# Side-chain swaps in a nanobody against Beta-Ig-H3/fasciclin

The target is Beta-Ig-H3/fasciclin from *Nitzschia inconspicua*.

Target sequence: MRFFNTVASSFFVATIFLVSSLPAYAQSVFDVISNDPQLTILRTYLATTPGLTNRLRSSTDITIFAPTNQAFANVANVDLSRGQIAQILRYHFVPSGEFLASDISDGLQLRSAFQSERLNFQVNSTGVFVNNFSQVVQPNMMASNGVIHKIGNTPALPRTILAALNR

Starting nanobody, numbered sequentially along the chain: QVQLVESGGGLVQAGGSLRLSCAASGFTGKVWRMEWYRQAPGKEREGVALIFPNGHGTRYADSVKGRFTISRDNAKNTVYLQMNSLKPEDTAVYYCNVRERFKGGKTRDYWGQGTQVTVSA

A model of the two together, with the target as the first chain:
Amino acid sequence: MRFFNTVASSFFVATIFLVSSLPAYAQSVFDVISNDPQLTILRTYLATTPGLTNRLRSSTDITIFAPTNQAFANVANVDLSRGQIAQILRYHFVPSGEFLASDISDGLQLRSAFQSERLNFQVNSTGVFVNNFSQVVQPNMMASNGVIHKIGNTPALPRTILAALNR
Amino acid sequence: QVQLVESGGGLVQAGGSLRLSCAASGFTGKVWRMEWYRQAPGKEREGVALIFPNGHGTRYADSVKGRFTISRDNAKNTVYLQMNSLKPEDTAVYYCNVRERFKGGKTRDYWGQGTQVTVSA
């Protein structure tokens, strides 16, 4: 953007703020999630988490580990508050970079958007796992501003929620 | 110093074809996704086509699907846009955009100067 402003900084600046035509292919992480039929429960929770939703739309170089509808179904009997759900959603969001599956090596740790709590990765012949248990089932869903990895068996839970459930 | 050199624009009659090229050089990181954008006079810049590394992912604006094909030569860090069945509505300055990836999940975007495509009725 600045690259084109250097030659004609006042060029055509009639100050008319033309509505940006979002290209049909330039879907944000939020748009990709919103259009995926396996992620409808996640979309519902995001609708009530506007701070995170805005980051998924507009931040750059981001990664989200998106629990599928099946992953949420597998924890449906856990009595999670709305606040705990929001914490789980932020825990699945890595705001510091766009990490493709090939960037995830065994033993990697990445800071989440939930209090910078770490996600710990294991990679072996059976797959890519978060915290030894939550499995990536569909990696590398590319968006304009980042990448999405689907989690198929269960969401990852931050330590505070794990502690609360084990008490 | 990263350089992007666009070529292949020009004047063509409706129904004709053009092939745009964008040669990219000077990267220290990995050359990642490559894109074509266009901007017609008085309009906002819009995305036209995108290609990810390894040739497994392309995306197109609805207005160009079936007529335009994006491709890349990774050895030359060059992206191409084959434009067939051109319409007067395709008249615009076409820009390439190249994203560089670095370790740690960071990226940087670079833009070309643009090449004019004019489609006469």

Every structure described here, and every gain, loss or lack of change in binding, is computed rather than measured.

## CDR3 and the framework near target Tyr25

The first variant carries Arg108Glu, which reverses the charge of a binder CDR3 residue that makes no lasting contact with the target. The binder bearing this swap is predicted to stick to the target less well than its parent, the starting design. The variant has no reliably placed complex, so contacts cannot explain the loss, and the swap is dropped.

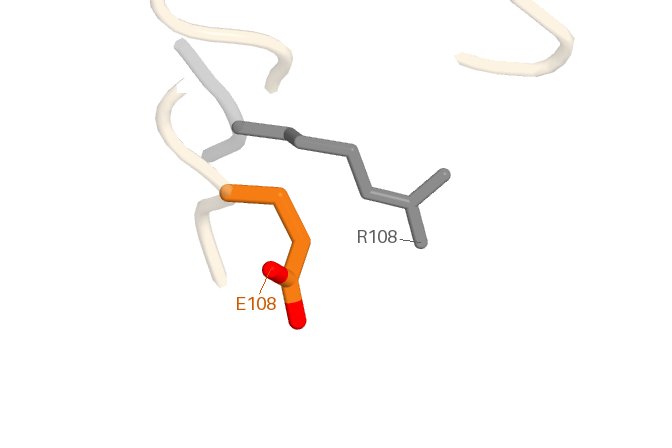
Arg108Glu, with no target residue near enough to draw; close-ups show the old side chain in gray, the new one in orange and target residues in blue. Each close-up shows one of several predicted models, with close polar atoms joined by dashes; the description keeps to bonds found in a majority of the models.

Val48Met lengthens a binder framework residue that only grazes target Tyr25. Applied to this binder, the swap is predicted to be beneficial for binding. Methionine grazes Tyr25 just as valine does, so the gain may come from how this flexible, hydrophobic side chain settles within the framework. This variant becomes the parent.

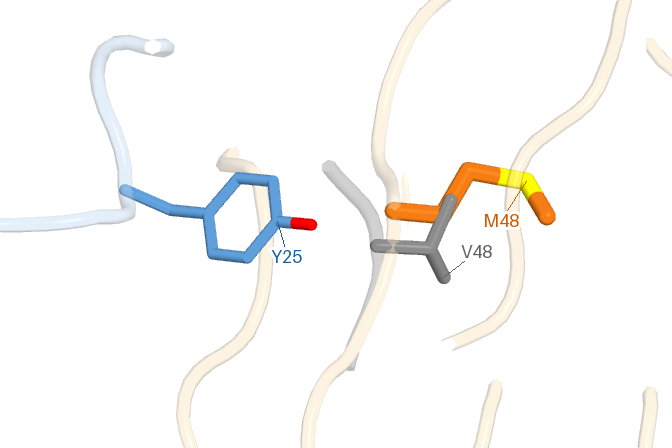
Val48Met beside target Tyr25.

Arg108Glu is next tried on the Met48 parent, where the arginine again has no regular partner on the target. With the swap in place, modelled binding is weaker than for the parent. Glutamate finds no partner either, which suggests an indirect effect, perhaps on the shape or charge of CDR3. Arg108 stays.

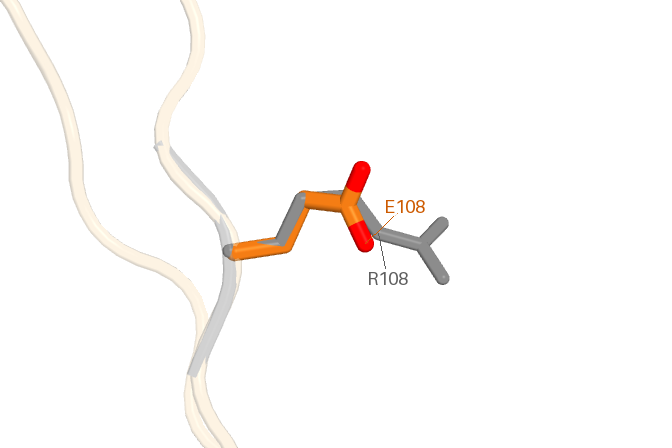
Arg108Glu, with the old binder laid onto the new pose and no target residue within range.

Lys106Glu reverses another CDR3 charge, at a residue that hydrogen-bonds to the backbone of target Ser96. In short, the prediction is much worse, and the swap is discarded. No dependable pose emerges. Glutamate cannot donate a hydrogen bond as lysine does, and it would bring negative charge close to target Asp61, so both effects may contribute.

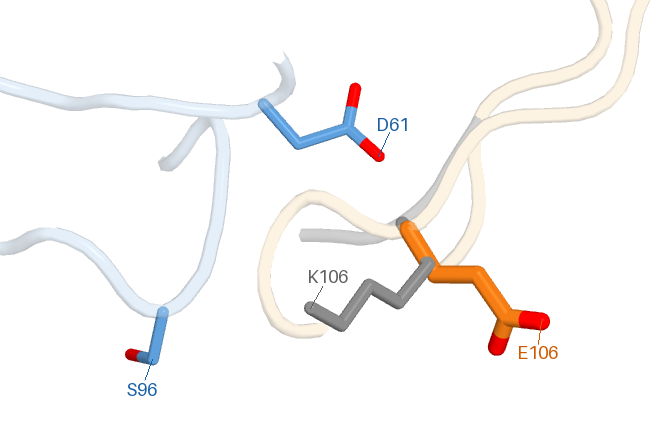
Lys106Glu laid onto the earlier pose, with target Asp61 and Ser96.

Ala49Leu enlarges a framework residue in marginal contact with target Tyr25. The binder bearing it is expected to stick about as well as the parent. Leu49 makes a hydrogen bond to Tyr25 through its backbone, which requires no particular side chain, and the added bulk seems to be tolerated without helping. The parent keeps alanine.

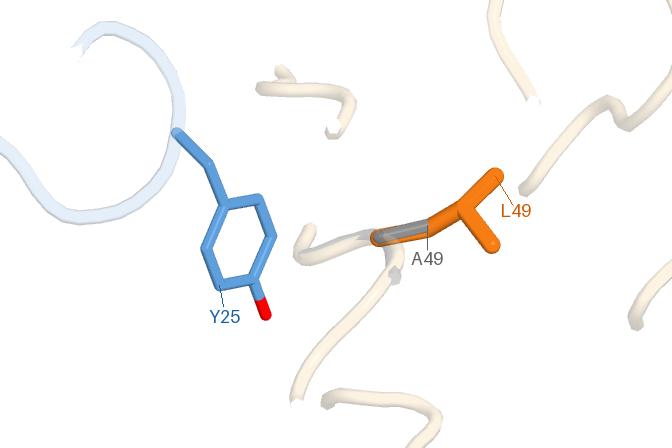
Ala49Leu and target Tyr25, with the old binder laid onto the new pose.

Gly47Ala adds a methyl group to another framework residue that just brushes target Tyr25. This swap is predicted to be highly detrimental to binding, and it is not kept. The complex can no longer be placed with confidence. There may be no room for a side chain here, or the backbone may need a conformation that glycine adopts most easily.

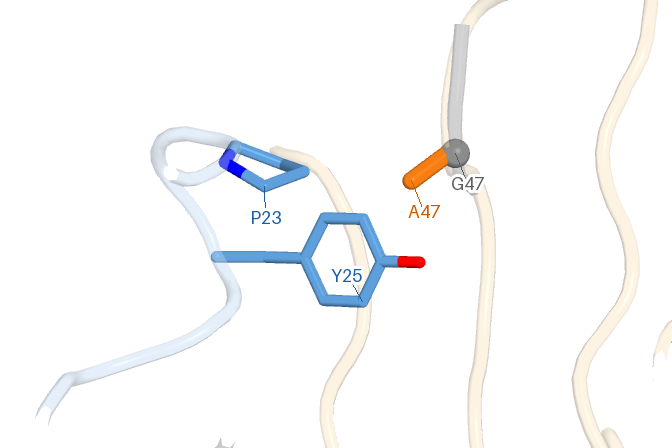
Gly47Ala laid onto the earlier pose, with target Pro23 and Tyr25.

## CDR1 and the CDR3 backbone

Lys30Glu reverses the charge of a binder CDR1 residue with no persistent target contact. With it in place, computed binding is stronger than for the parent. Glu30 also stays clear of the target, so the contacts offer no explanation, although a longer-range electrostatic effect is possible. The parent now carries Met48 and Glu30.

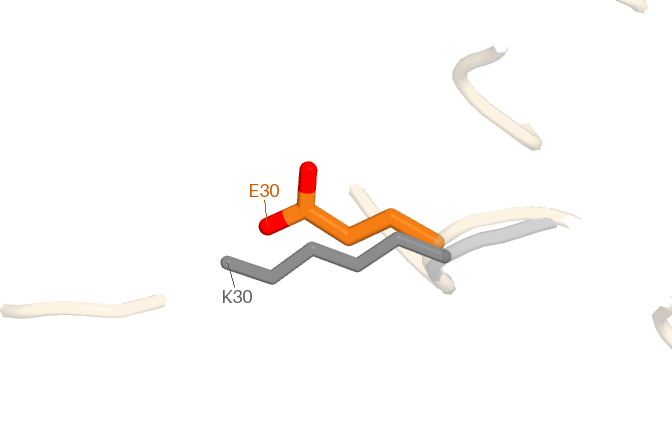
Lys30Glu, with the old binder laid onto the new pose and no target residue close by.

Gly105Leu puts a branched side chain on a CDR3 residue whose backbone hydrogen-bonds to the backbone of target Glu98. The predicted verdict is far worse, and glycine is retained. Leu105 has no stable contact, and the binder also loses the salt bridge from Arg101 to Glu98 and the bond from Lys106 to target Ser96. New packing of binder His56 on target Met142, and of binder Lys103 on target Asp103, does not compensate. Glycine probably lets the loop lie close enough to pair with the target's main chain.

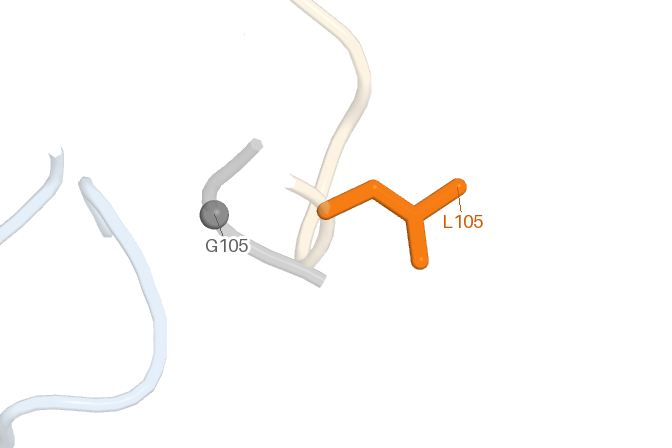
Gly105Leu, with the old binder laid onto the new pose and no target residue near enough to show.

## The CDR2 face, its framework and the CDR3 contacts

Leu50Thr gives a smaller, polar side chain to a binder CDR2 residue that rests against target Tyr25. The binder bearing it is predicted to stick less well than the parent, which keeps leucine. Thr50 still lies against Tyr25 and adds hydrogen bonds to it, one through its own backbone, but the pose shifts. The extra bonds apparently do not replace leucine's hydrophobic fit against the ring.

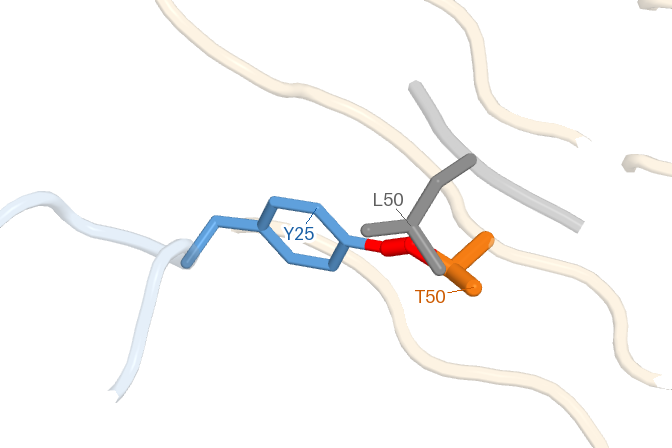
Leu50Thr against target Tyr25.

Lys106Glu is now applied to the parent containing Glu30, in which the lysine still bonds to the backbone of target Ser96. The swap is predicted to be severely detrimental and is again set aside. As before, the pose is too uncertain to interpret, and the result is consistent with an acid being unwelcome beside target Asp61.

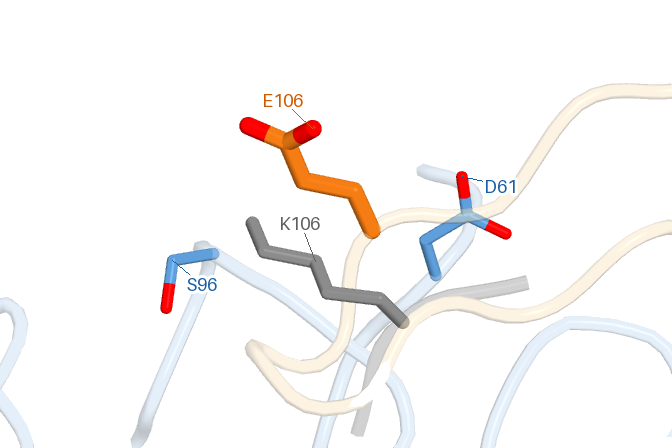
Lys106Glu with target Asp61 and Ser96.

Ala49Trp places the largest side chain at a framework position that scarcely reaches target Tyr25. With it in place, expected binding is far weaker than for the parent, so alanine remains. No convincing complex forms in the prediction. Since leucine is tolerated here, the rigid indole ring probably exceeds the space available.

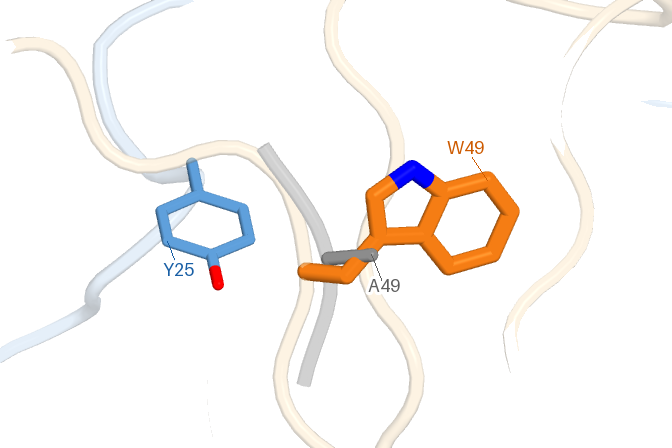
Ala49Trp laid onto the earlier pose, with target Tyr25.

Asp109Ser removes a negative charge from a CDR3 residue that has no sustained contact with the target. In a word, the prediction is better. Ser109 makes no lasting contact itself, but the interface rearranges. Binder Trp32 gains a hydrogen bond to target Glu98, while binder Arg33 forms a salt bridge with Glu98 and packs against target Ser144. Binder Arg101 gives up its salt bridge to Glu98 and its packing on target Leu100, and binder Arg99 loses its bond to the Ser144 backbone.

Removing the acid may free nearby arginines to change partners, letting CDR1 engage Glu98. This variant, with Met48, Glu30 and Ser109, becomes the parent.

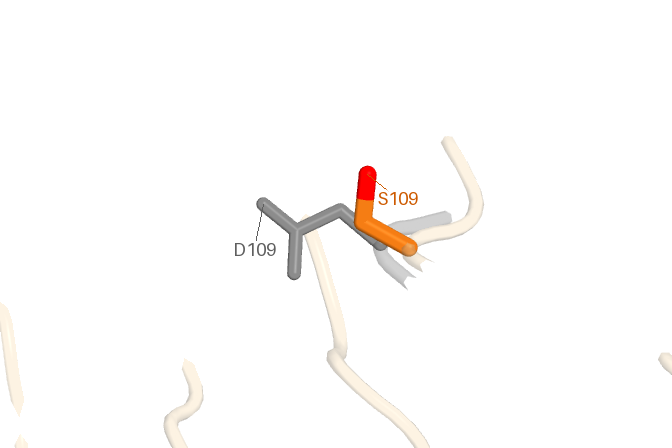
Asp109Ser, with no target residue close enough to be drawn.

Lys106Tyr introduces an aromatic ring where the binder's lysine now lies against target Asp61 and Ser96. The binder bearing it is predicted to stick far less well than the parent, and the swap is rejected. Tyr106 hardly reaches Asp61. Binder Tyr60 gains a main-chain hydrogen bond with target Tyr25, but binder Arg33 and Pro53 lose their packing on target Ser144 and Met142, respectively. Taken with the glutamate variants, this suggests that the site suits a slender, positively charged side chain.

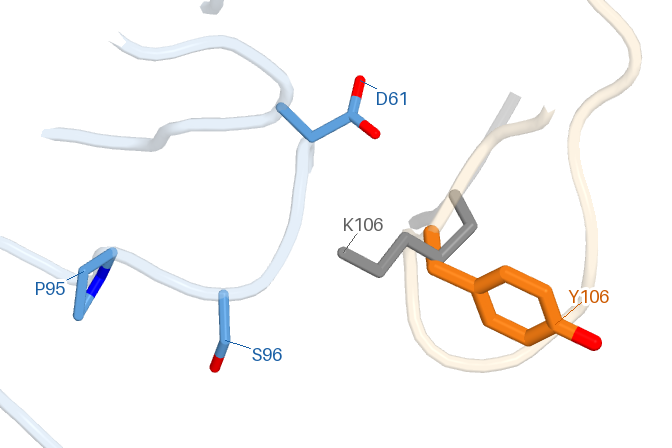
Lys106Tyr with target Asp61, Pro95 and Ser96.

Leu50Gly removes the CDR2 side chain that packs against target Tyr25. The swap is predicted to be detrimental to binding and is not carried forward. The pose moves, leaving Gly50 in faint contact with target Met142. Binder Arg33 slides from target Ser144 to Met142, binder Phe52 trades target Ala143 for Leu100 and Val147, and binder Pro53 leaves Met142. Without leucine's bulk, the binder seems to settle into a poorer fit.

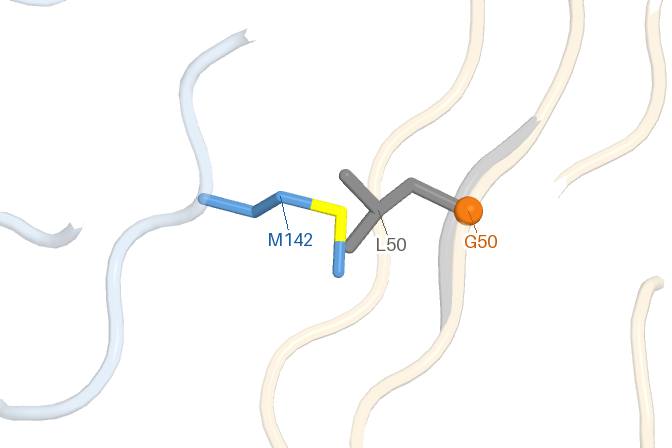
Leu50Gly and target Met142, with the old binder laid onto the new pose.

Leu50Trp instead enlarges the same neighbour of target Tyr25. With it in place, modelled binding is weaker than for the parent, and leucine stays. The pose shifts, and Trp50 lies against target Ala26, Gln27 and Ser144. Binder His56 and Arg59 pick up target Leu100 and Val32, respectively, but binder Glu35, Arg59 and Ala61 all lose their hold on Tyr25. Smaller and larger replacements both displace the binder, which suggests that leucine's size sets its position.

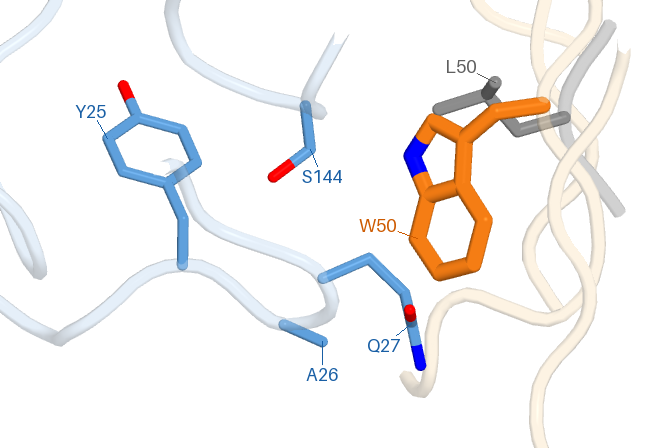
Leu50Trp with target Tyr25, Ala26, Gln27 and Ser144.

Thr107Gln lengthens a CDR3 residue that packs against target Asp61 and hydrogen-bonds to it through both backbone and side chain. The predicted result, in a word, is worse, so threonine is kept. Gln107 bonds to target Glu98 instead, and the pose changes. Binder Arg99 forms a salt bridge with Asp61, binder Gly105 bonds to target Asp103, and binder Arg101 gains packing on target Leu100 while losing its bond to the Glu98 backbone. The Arg33 contact with target Ser144 and the Pro53 contact with target Met142 also lose their packing. Threonine's short reach probably holds the loop in register at Asp61.

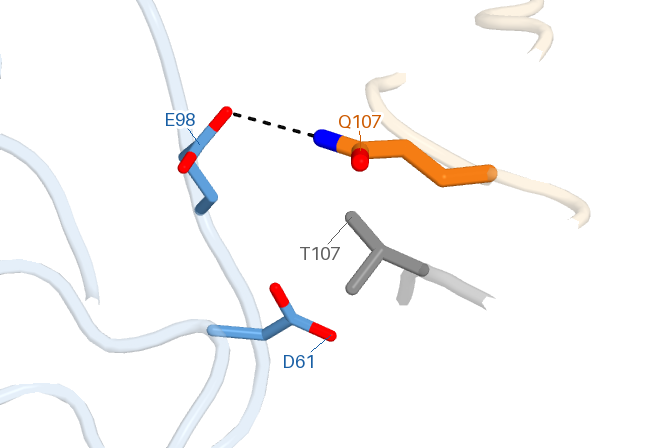
Thr107Gln with target Asp61 and Glu98.

## The assembled interface

The best design overall combines Lys30Glu, Val48Met and Asp109Ser. It is predicted to bind far better than the starting nanobody, and its interface is modelled with confidence.

Final sequence: QVQLVESGGGLVQAGGSLRLSCAASGFTGEVWRMEWYRQAPGKEREGMALIFPNGHGTRYADSVKGRFTISRDNAKNTVYLQMNSLKPEDTAVYYCNVRERFKGGKTRSYWGQGTQVTVSA

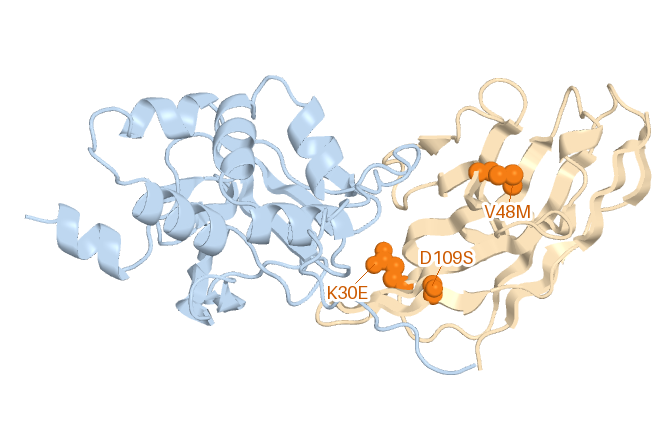
The whole final complex, with the target in pale blue, the binder in pale orange and the side chains that differ from the start as orange spheres.

The predictions favor a binder that holds three regions of the target. Around target Tyr25, they favor a medium-sized hydrophobic side chain at binder Leu50, supported by packing from Arg59 and Ala61 and a hydrogen bond from Glu35. Target Met142 is covered by the rings of binder Trp32, Phe52, Pro53 and His56, although none of these is tested by a swap.

The third region is acidic and is met by positive charges and hydrogen-bond donors. Binder Arg33 pairs with target Glu98, and binder Arg101 with target Asp103. The predictions favor glycine at binder position 105 for backbone pairing with Glu98, lysine at 106 beside target Asp61 and Ser96, and the short hydroxyl side chain of Thr107 against Asp61.

In the binder, they disfavor replacing Gly47 or Gly105, tryptophan at 49, shrinking or enlarging Leu50, glutamate or tyrosine at 106, glutamine at 107 and glutamate at 108. New contacts bring no predicted benefit in the variants where the pose shifts. The favored swaps all lie at positions with little or no target contact, where they appear to help indirectly while leaving the central side chains in place.